# Fitting a minibinder to chorismate mutase

The surface this binder covers on a Streptomyces chorismate mutase is a largely hydrophobic stretch of beta sheet, bordered by loops and a helix. One strand offers its backbone for pairing, and acidic side chains sit at the rim.

Target sequence: MYSTVRAVRGAIRSDANTREAIARATVDLVDGVLQKNDLRPEDIEALMFTMTSDLTADIPPLVLAEQGVLDVPCLCAAEPRWDGEMPRVIRVMAFVREGPDQPLEHVYLSGAAPTRPSLDPRPGHRP

Starting binder, 64 residues: HRRVGPVIFVIDLDDDDVIIGVRLVDDGDDSYIYVYIYNRKTGDLKILKLNLNTGEVEVEIRRR

Here is the predicted structure of the unmutated complex.
């Protein structure tokens, strides 16, 4: 009867402040979270997105609504502007119903890993 | 009659607001998300209660 809700986080960098780039980044981020964690769309109770303030051309919940891939409640907020922010980042928190025995793994794409991983060597992954 | 797609909340954050917690709660009838927002300059805490079924939003502000 009691359901436990767990959360998993993710982030991706958009290539540009355009509707197309934001849409592509949003879909890749959500797909990445699902695939990494072996989740089905029906396992998701809700999604919360945040975006750095330099992304203004579209918002992730509207991208998902147009795609018709995931029909869940969504939240969206802009992140504060500050000089140290990583540009063009979309972040998500997915709320997952109780069920998986495995730990949920966070997903960071296109160089959007937290800056705390200063041990992240430069593997020449992007340009 | 403009109901298309899922319920979407756009959360308006003031300068220096930081989301410090998010929690999903079911009460048997509806599902809610609570968003805890801390302001780094004032120390105030805003608590948003978002009804995922209706789209209704309640706001409580606790001053530090």

The binder's first strand pairs with target C74 and C76, while its other strands cover target M48, L75 and F95. All structures and binding changes here are computed from modelled interfaces, not measured. Each mutant is compared with the parent sequence, the best design up to that point.

## 1. Position 11

What happens with I to K at position 11, in the binder's first strand?

Result: Predicted affinity falls sharply. I11 rests against target L75 and shares a backbone hydrogen bond with target C76, whereas the mutant has no reliable bound arrangement. Burying a charge beside the paired strands is probably too costly.

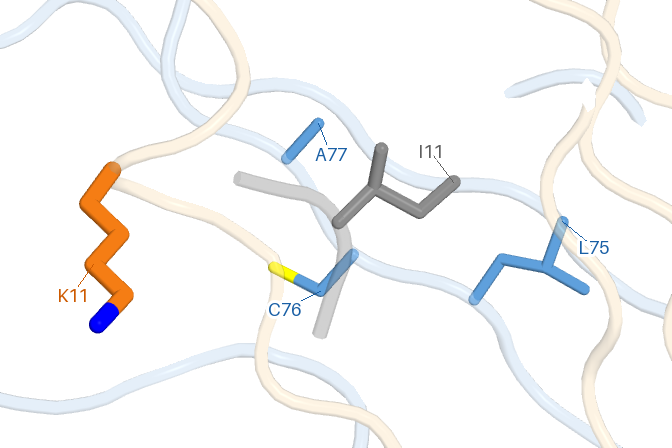
I to K at position 11, overlaid on the parent's pose, with the old side chain gray, the new one orange and target L75, C76 and A77 blue. Only one of the repeated predictions is pictured each time, with dashes for its possible hydrogen bonds; the text follows the consensus of the predictions, so the two can differ.

## 2. Position 8

In the same strand, how does I to W at position 8 fare?

Result: There is a large fall in predicted affinity. I8 lies against P61 in the target's helix, and with tryptophan the binder cannot be placed with confidence. The indole may be too bulky for that space.

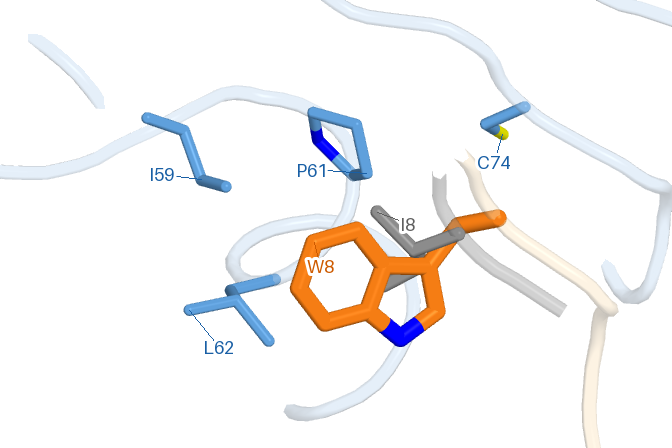
I to W at position 8, with target I59, P61, L62 and C74.

## 3. Position 9

What follows from F to L at position 9, also in the first strand?

Result: Predicted affinity falls steeply. F9 hydrogen-bonds through its backbone to target C74 and C76 and contacts target L75. No dependable complex emerges for the mutant. Leucine offers the same backbone groups, so the ring's size or its preference for strands probably matters.

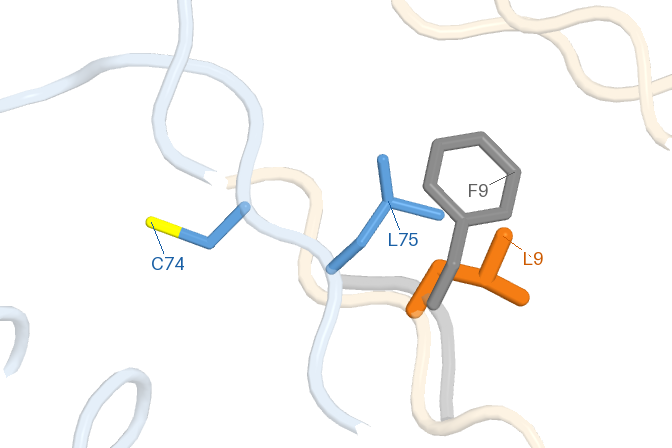
F to L at position 9, with target C74 and L75.

## 4. Position 7

What does V to P at position 7 do in the loop before the first strand?

Result: Predicted affinity rises, and P7 enters the parent sequence. The backbone hydrogen bond to target C74 survives, and binder P6 and P7 both gain contact with target P73. Elsewhere, binder D26 comes close to the like-charged target E45. The added packing may help, or branched valine may simply suit this loop's shape less well.

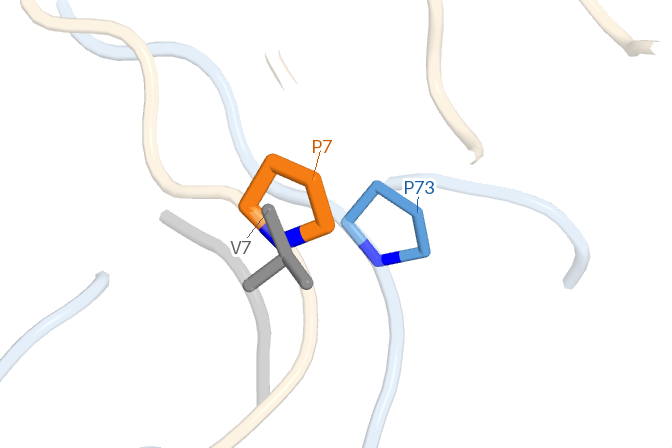
V to P at position 7, with target P73.

## 5. Position 10

How does the first strand respond to V to I at position 10?

Result: The mutation raises predicted affinity and is kept. V10 only grazes target I59 and C76, while isoleucine settles against I59. Its extra carbon plausibly extends the hydrophobic contact while preserving a strand-friendly branched shape.

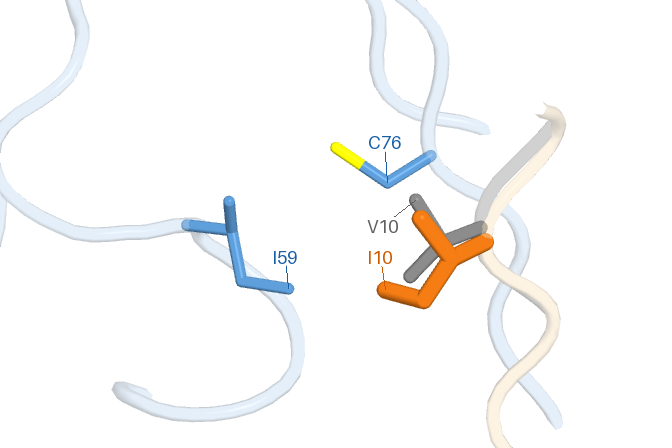
V to I at position 10, with target I59 and C76.

## 6. Position 23

What is the effect of R to K at position 23, in the second strand?

Result: Predicted affinity holds about level, so R23 stays. Neither side chain keeps a consistent contact with the target, and both are positively charged.

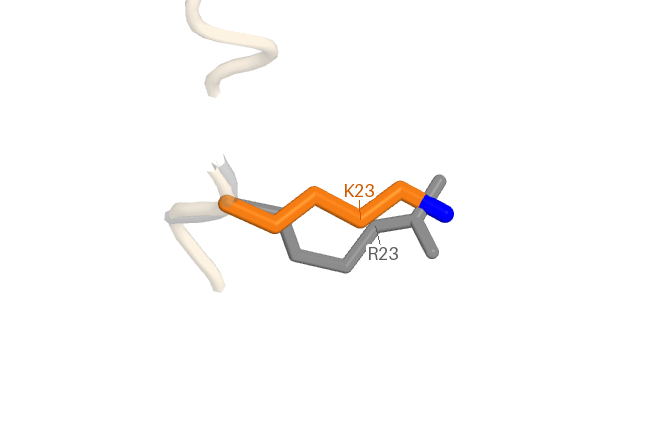
R to K at position 23, with no target residue near enough to draw.

## 7. Positions 18 to 21

One mutant combines V to E at position 18, I to E at positions 19 and 20, and G to S at position 21. How does this second strand perform?

Result: Predicted affinity falls far below the parent's, and the mutant has no trustworthy placement. Of the original four, only I19 steadily touches the target, at M48. A charge there may be harmful, or three adjacent glutamates may disrupt the binder's sheet, but no single mutation can be blamed.

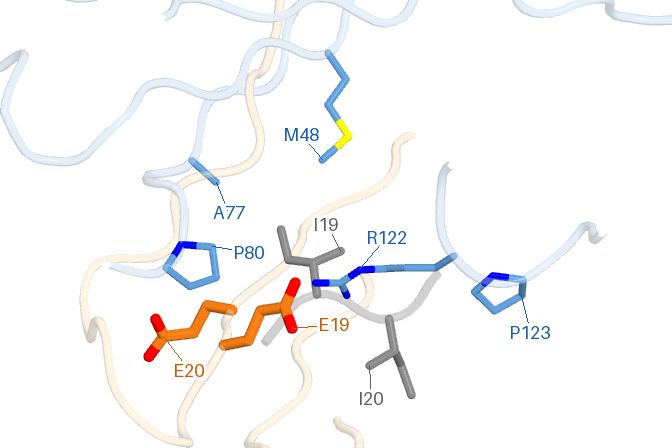
I to E at positions 19 and 20, overlaid on the parent's pose, with target M48, A77, P80, R122 and P123.

## 8. Position 26

Further along the second strand, what comes of D to S at position 26?

Result: Predicted affinity is essentially unchanged, and the parent sequence stands. D26 forms a salt bridge with target R97 but sits near the negative target E45. Serine only brushes E45, so losing an attraction and a repulsion together may roughly cancel.

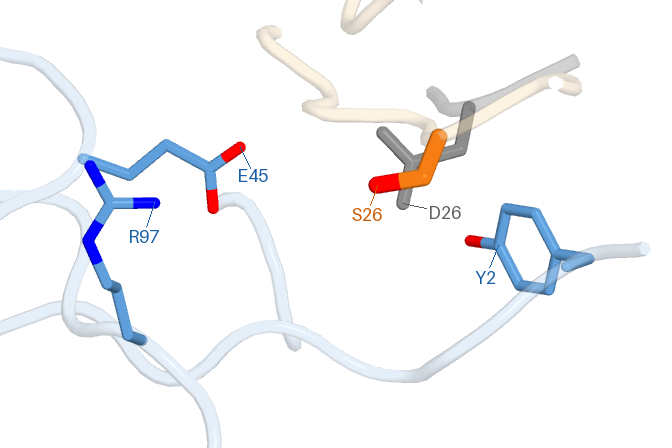
D to S at position 26, with target Y2, E45 and R97.

## 9. Position 52

What does L to K at position 52, in a binder loop, produce?

Result: It produces a sharp fall in predicted affinity. Like leucine, lysine touches target P73, and it adds packing and a salt bridge with target E45. However, binder P7 loses its contact with target P73, binder D26 its salt bridge with target R97, and binder S31 its hydrogen bond to target E45. These losses apparently outweigh the new charge pair.

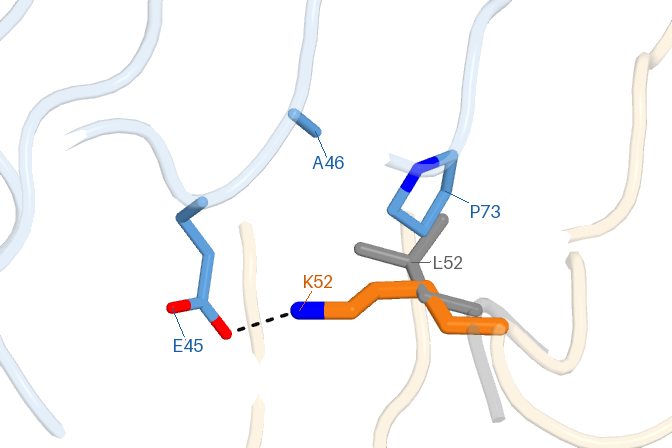
L to K at position 52, with target E45, A46 and P73.

## 10. Position 26

How does D to H at position 26 compare with the parent sequence?

Result: Predicted affinity rises, and H26 is carried forward. Histidine gives up the salt bridge with target R97 but lies against target E45 and hydrogen-bonds to it. Since serine also removes the negative charge without a gain, the benefit probably comes from engaging E45 directly.

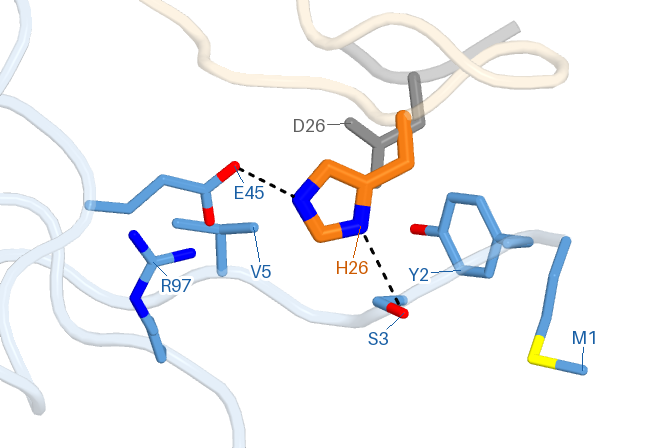
D to H at position 26, with target M1, Y2, S3, V5, E45 and R97.

## 11. Position 23

With binder H26 in place, what does R to K at position 23 do?

Result: Little happens to predicted affinity, and arginine remains. Neither residue has a lasting target contact in this background.

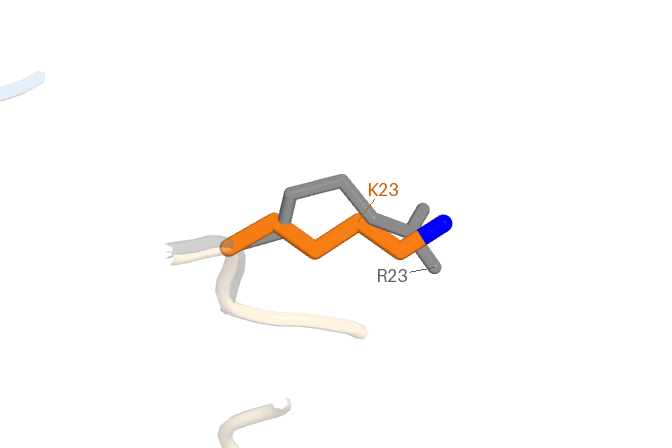
R to K at position 23, with no target residue within drawing range.

## 12. Position 38

What about Y to L at position 38, in the third strand?

Result: Predicted affinity stays about the same, so Y38 is retained. Neither residue engages the target steadily, which suggests that the interface does not depend on this ring.

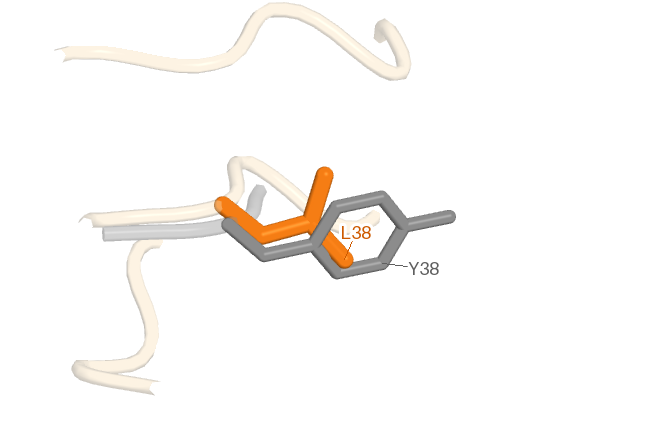
Y to L at position 38, with no target residue close enough to show.

## 13. Position 7

How does the binder take P to D at position 7?

Result: Predicted affinity hardly moves, and the parent sequence keeps P7. Aspartate preserves the backbone hydrogen bond with target C74, but loses packing with target P73 and approaches the negative target D71. Binder P6 also loses its contacts with target D71, V72 and P73.

In possible compensation, binder I11 reaches target M48, and binder H26 gains a backbone hydrogen bond with target S3. Proline's packing therefore seems to be only one workable arrangement for this loop.

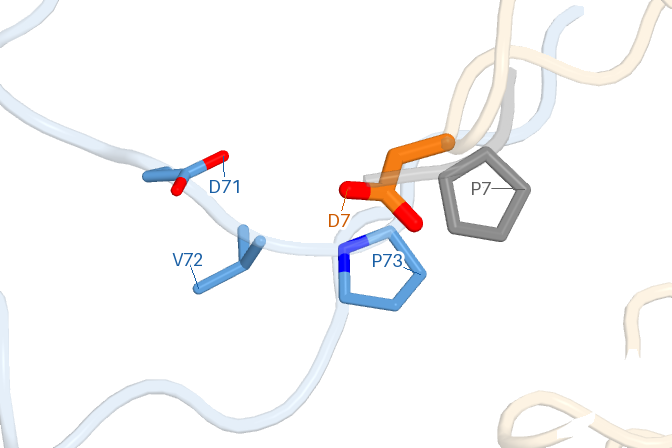
P to D at position 7, with target D71, V72 and P73.

## 14. Position 10

What follows from I to N at position 10, in the first strand?

Result: Predicted affinity falls, so I10 stays. In this parent, isoleucine only skims target I59 and C76, and asparagine keeps just the faint C76 contact. So small a change in contacts explains little, though asparagine's polarity and weaker preference for strands may contribute.

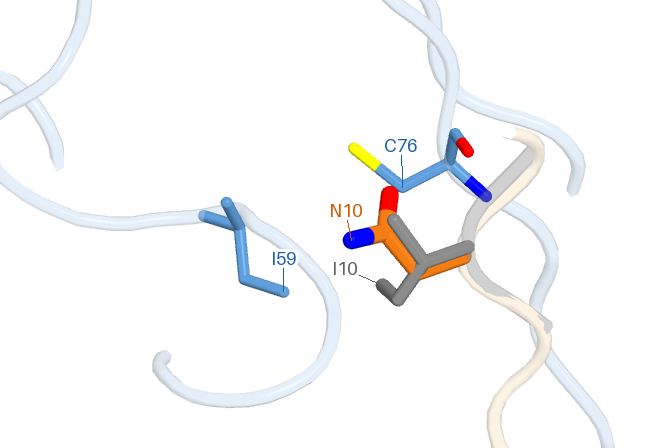
I to N at position 10, with target I59 and C76.

## 15. Position 11

What happens with I to T at position 11?

Result: A steep fall in predicted affinity follows. I11 nestles against target L75 and A77 and pairs its backbone with target C76, while the mutant's position on the target is uncertain. Threonine is branched like isoleucine, but smaller and polar. Taken with the lysine mutant, this suggests a need for hydrophobic bulk.

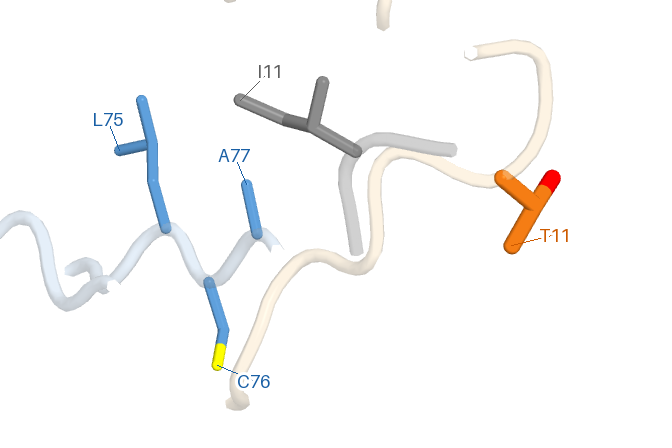
I to T at position 11, overlaid on the parent's pose, with target L75, C76 and A77.

## 16. Position 5

In the binder's opening loop, what is the effect of G to H at position 5?

Result: Predicted affinity is much as before, and G5 remains. Glycine lightly touches target D71, whereas histidine leans on target A65. This peripheral contact may be too exposed to add much.

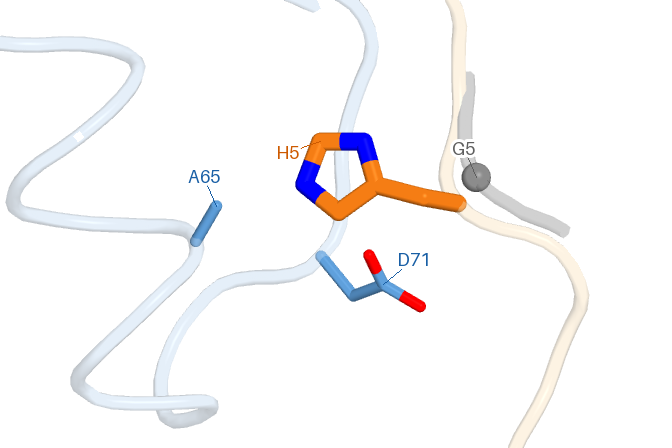
G to H at position 5, with target A65 and D71.

## 17. Positions 17, 21, 22 and 33

The second strand receives D to E at position 17, G to D at position 21 and V to A at position 22, and the third receives I to V at position 33. How does the combination fare?

Result: Predicted affinity rises, and all four mutations join the parent sequence. Binder position 17 still only grazes target P80, and position 21 still has no steady partner. The smaller A22 and V33 keep their respective contacts with target M48 and L75, but both lose target F95.

Meanwhile, binder V18 gains contact with target P80, and binder V25 with target T4. Smaller side chains may let the sheet settle differently, but the credit belongs to the group, since none is tested alone.

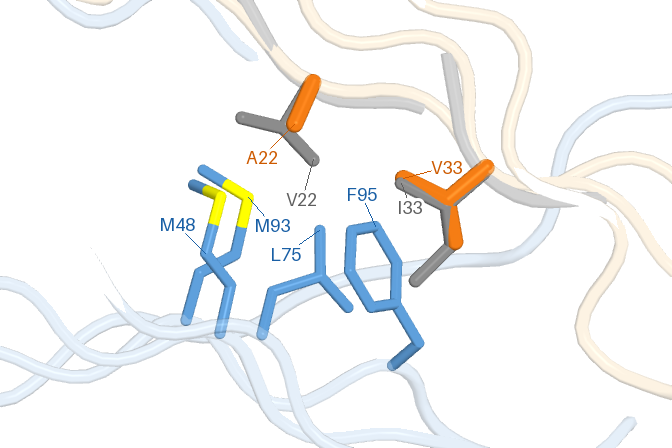
V to A at position 22 and I to V at position 33, with the old binder overlaid on the new pose beside target M48, L75, M93 and F95.

## 18. Position 23

In this new parent sequence, what does R to K at position 23 do?

Result: Predicted affinity shows no clear shift, and R23 stays. Arginine now rests against target T4, and lysine does likewise, so either long side chain appears to serve.

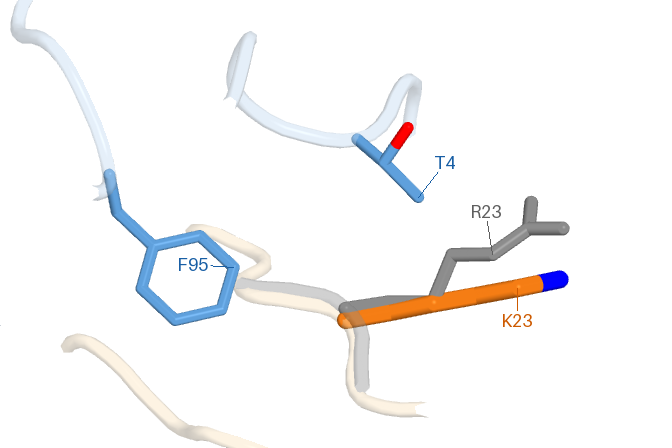
R to K at position 23, with target T4 and F95.

## What this target wants from a binder

The best design is mutant 17, with a confidently modelled interface and predicted affinity far above that of the starting binder. Its new residues are P7, I10, E17, D21, A22, H26 and V33.

Final sequence: HRRVGPPIFIIDLDDDEVIIDARLVHDGDDSYVYVYIYNRKTGDLKILKLNLNTGEVEVEIRRR

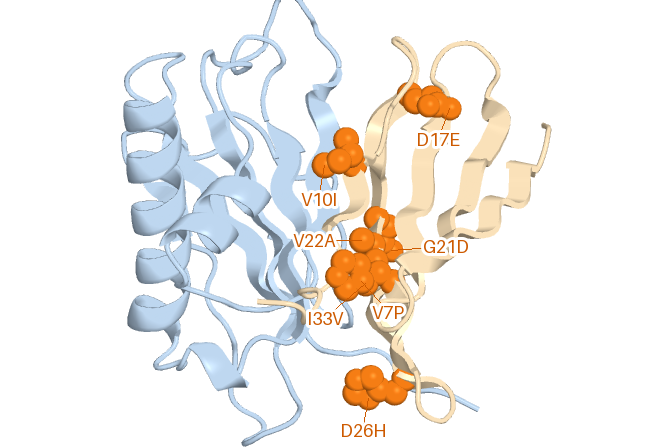
The whole final complex, with the target pale blue, the binder pale orange and side chains that differ from the start as orange spheres.

The predictions favor a binder that pairs its backbone with target C74 and C76 through positions 7, 9 and 11, supported by hydrophobic side chains. They prefer isoleucine at position 8 against target P61, phenylalanine at 9 against target L75, isoleucine at 10 near target I59, and isoleucine at 11 against target L75 and A77. Position 7 accepts proline or aspartate.

Across the sheet, the favored design covers target M48, L75 and F95 with nonpolar binder residues I19, A22, L24, V33 and L50. At the rim, it places leucine at position 52 against target P73, and histidine at 26 to hydrogen-bond with target E45. Binder positions 5, 23 and 38 tolerate the substitutions tried.

The predictions disfavor polar or charged replacements at binder positions 10 and 11, tryptophan at 8, leucine at 9, and the glutamate-rich replacement of 18 to 21. They also disfavor lysine at 52, where a new salt bridge comes at the expense of established contacts.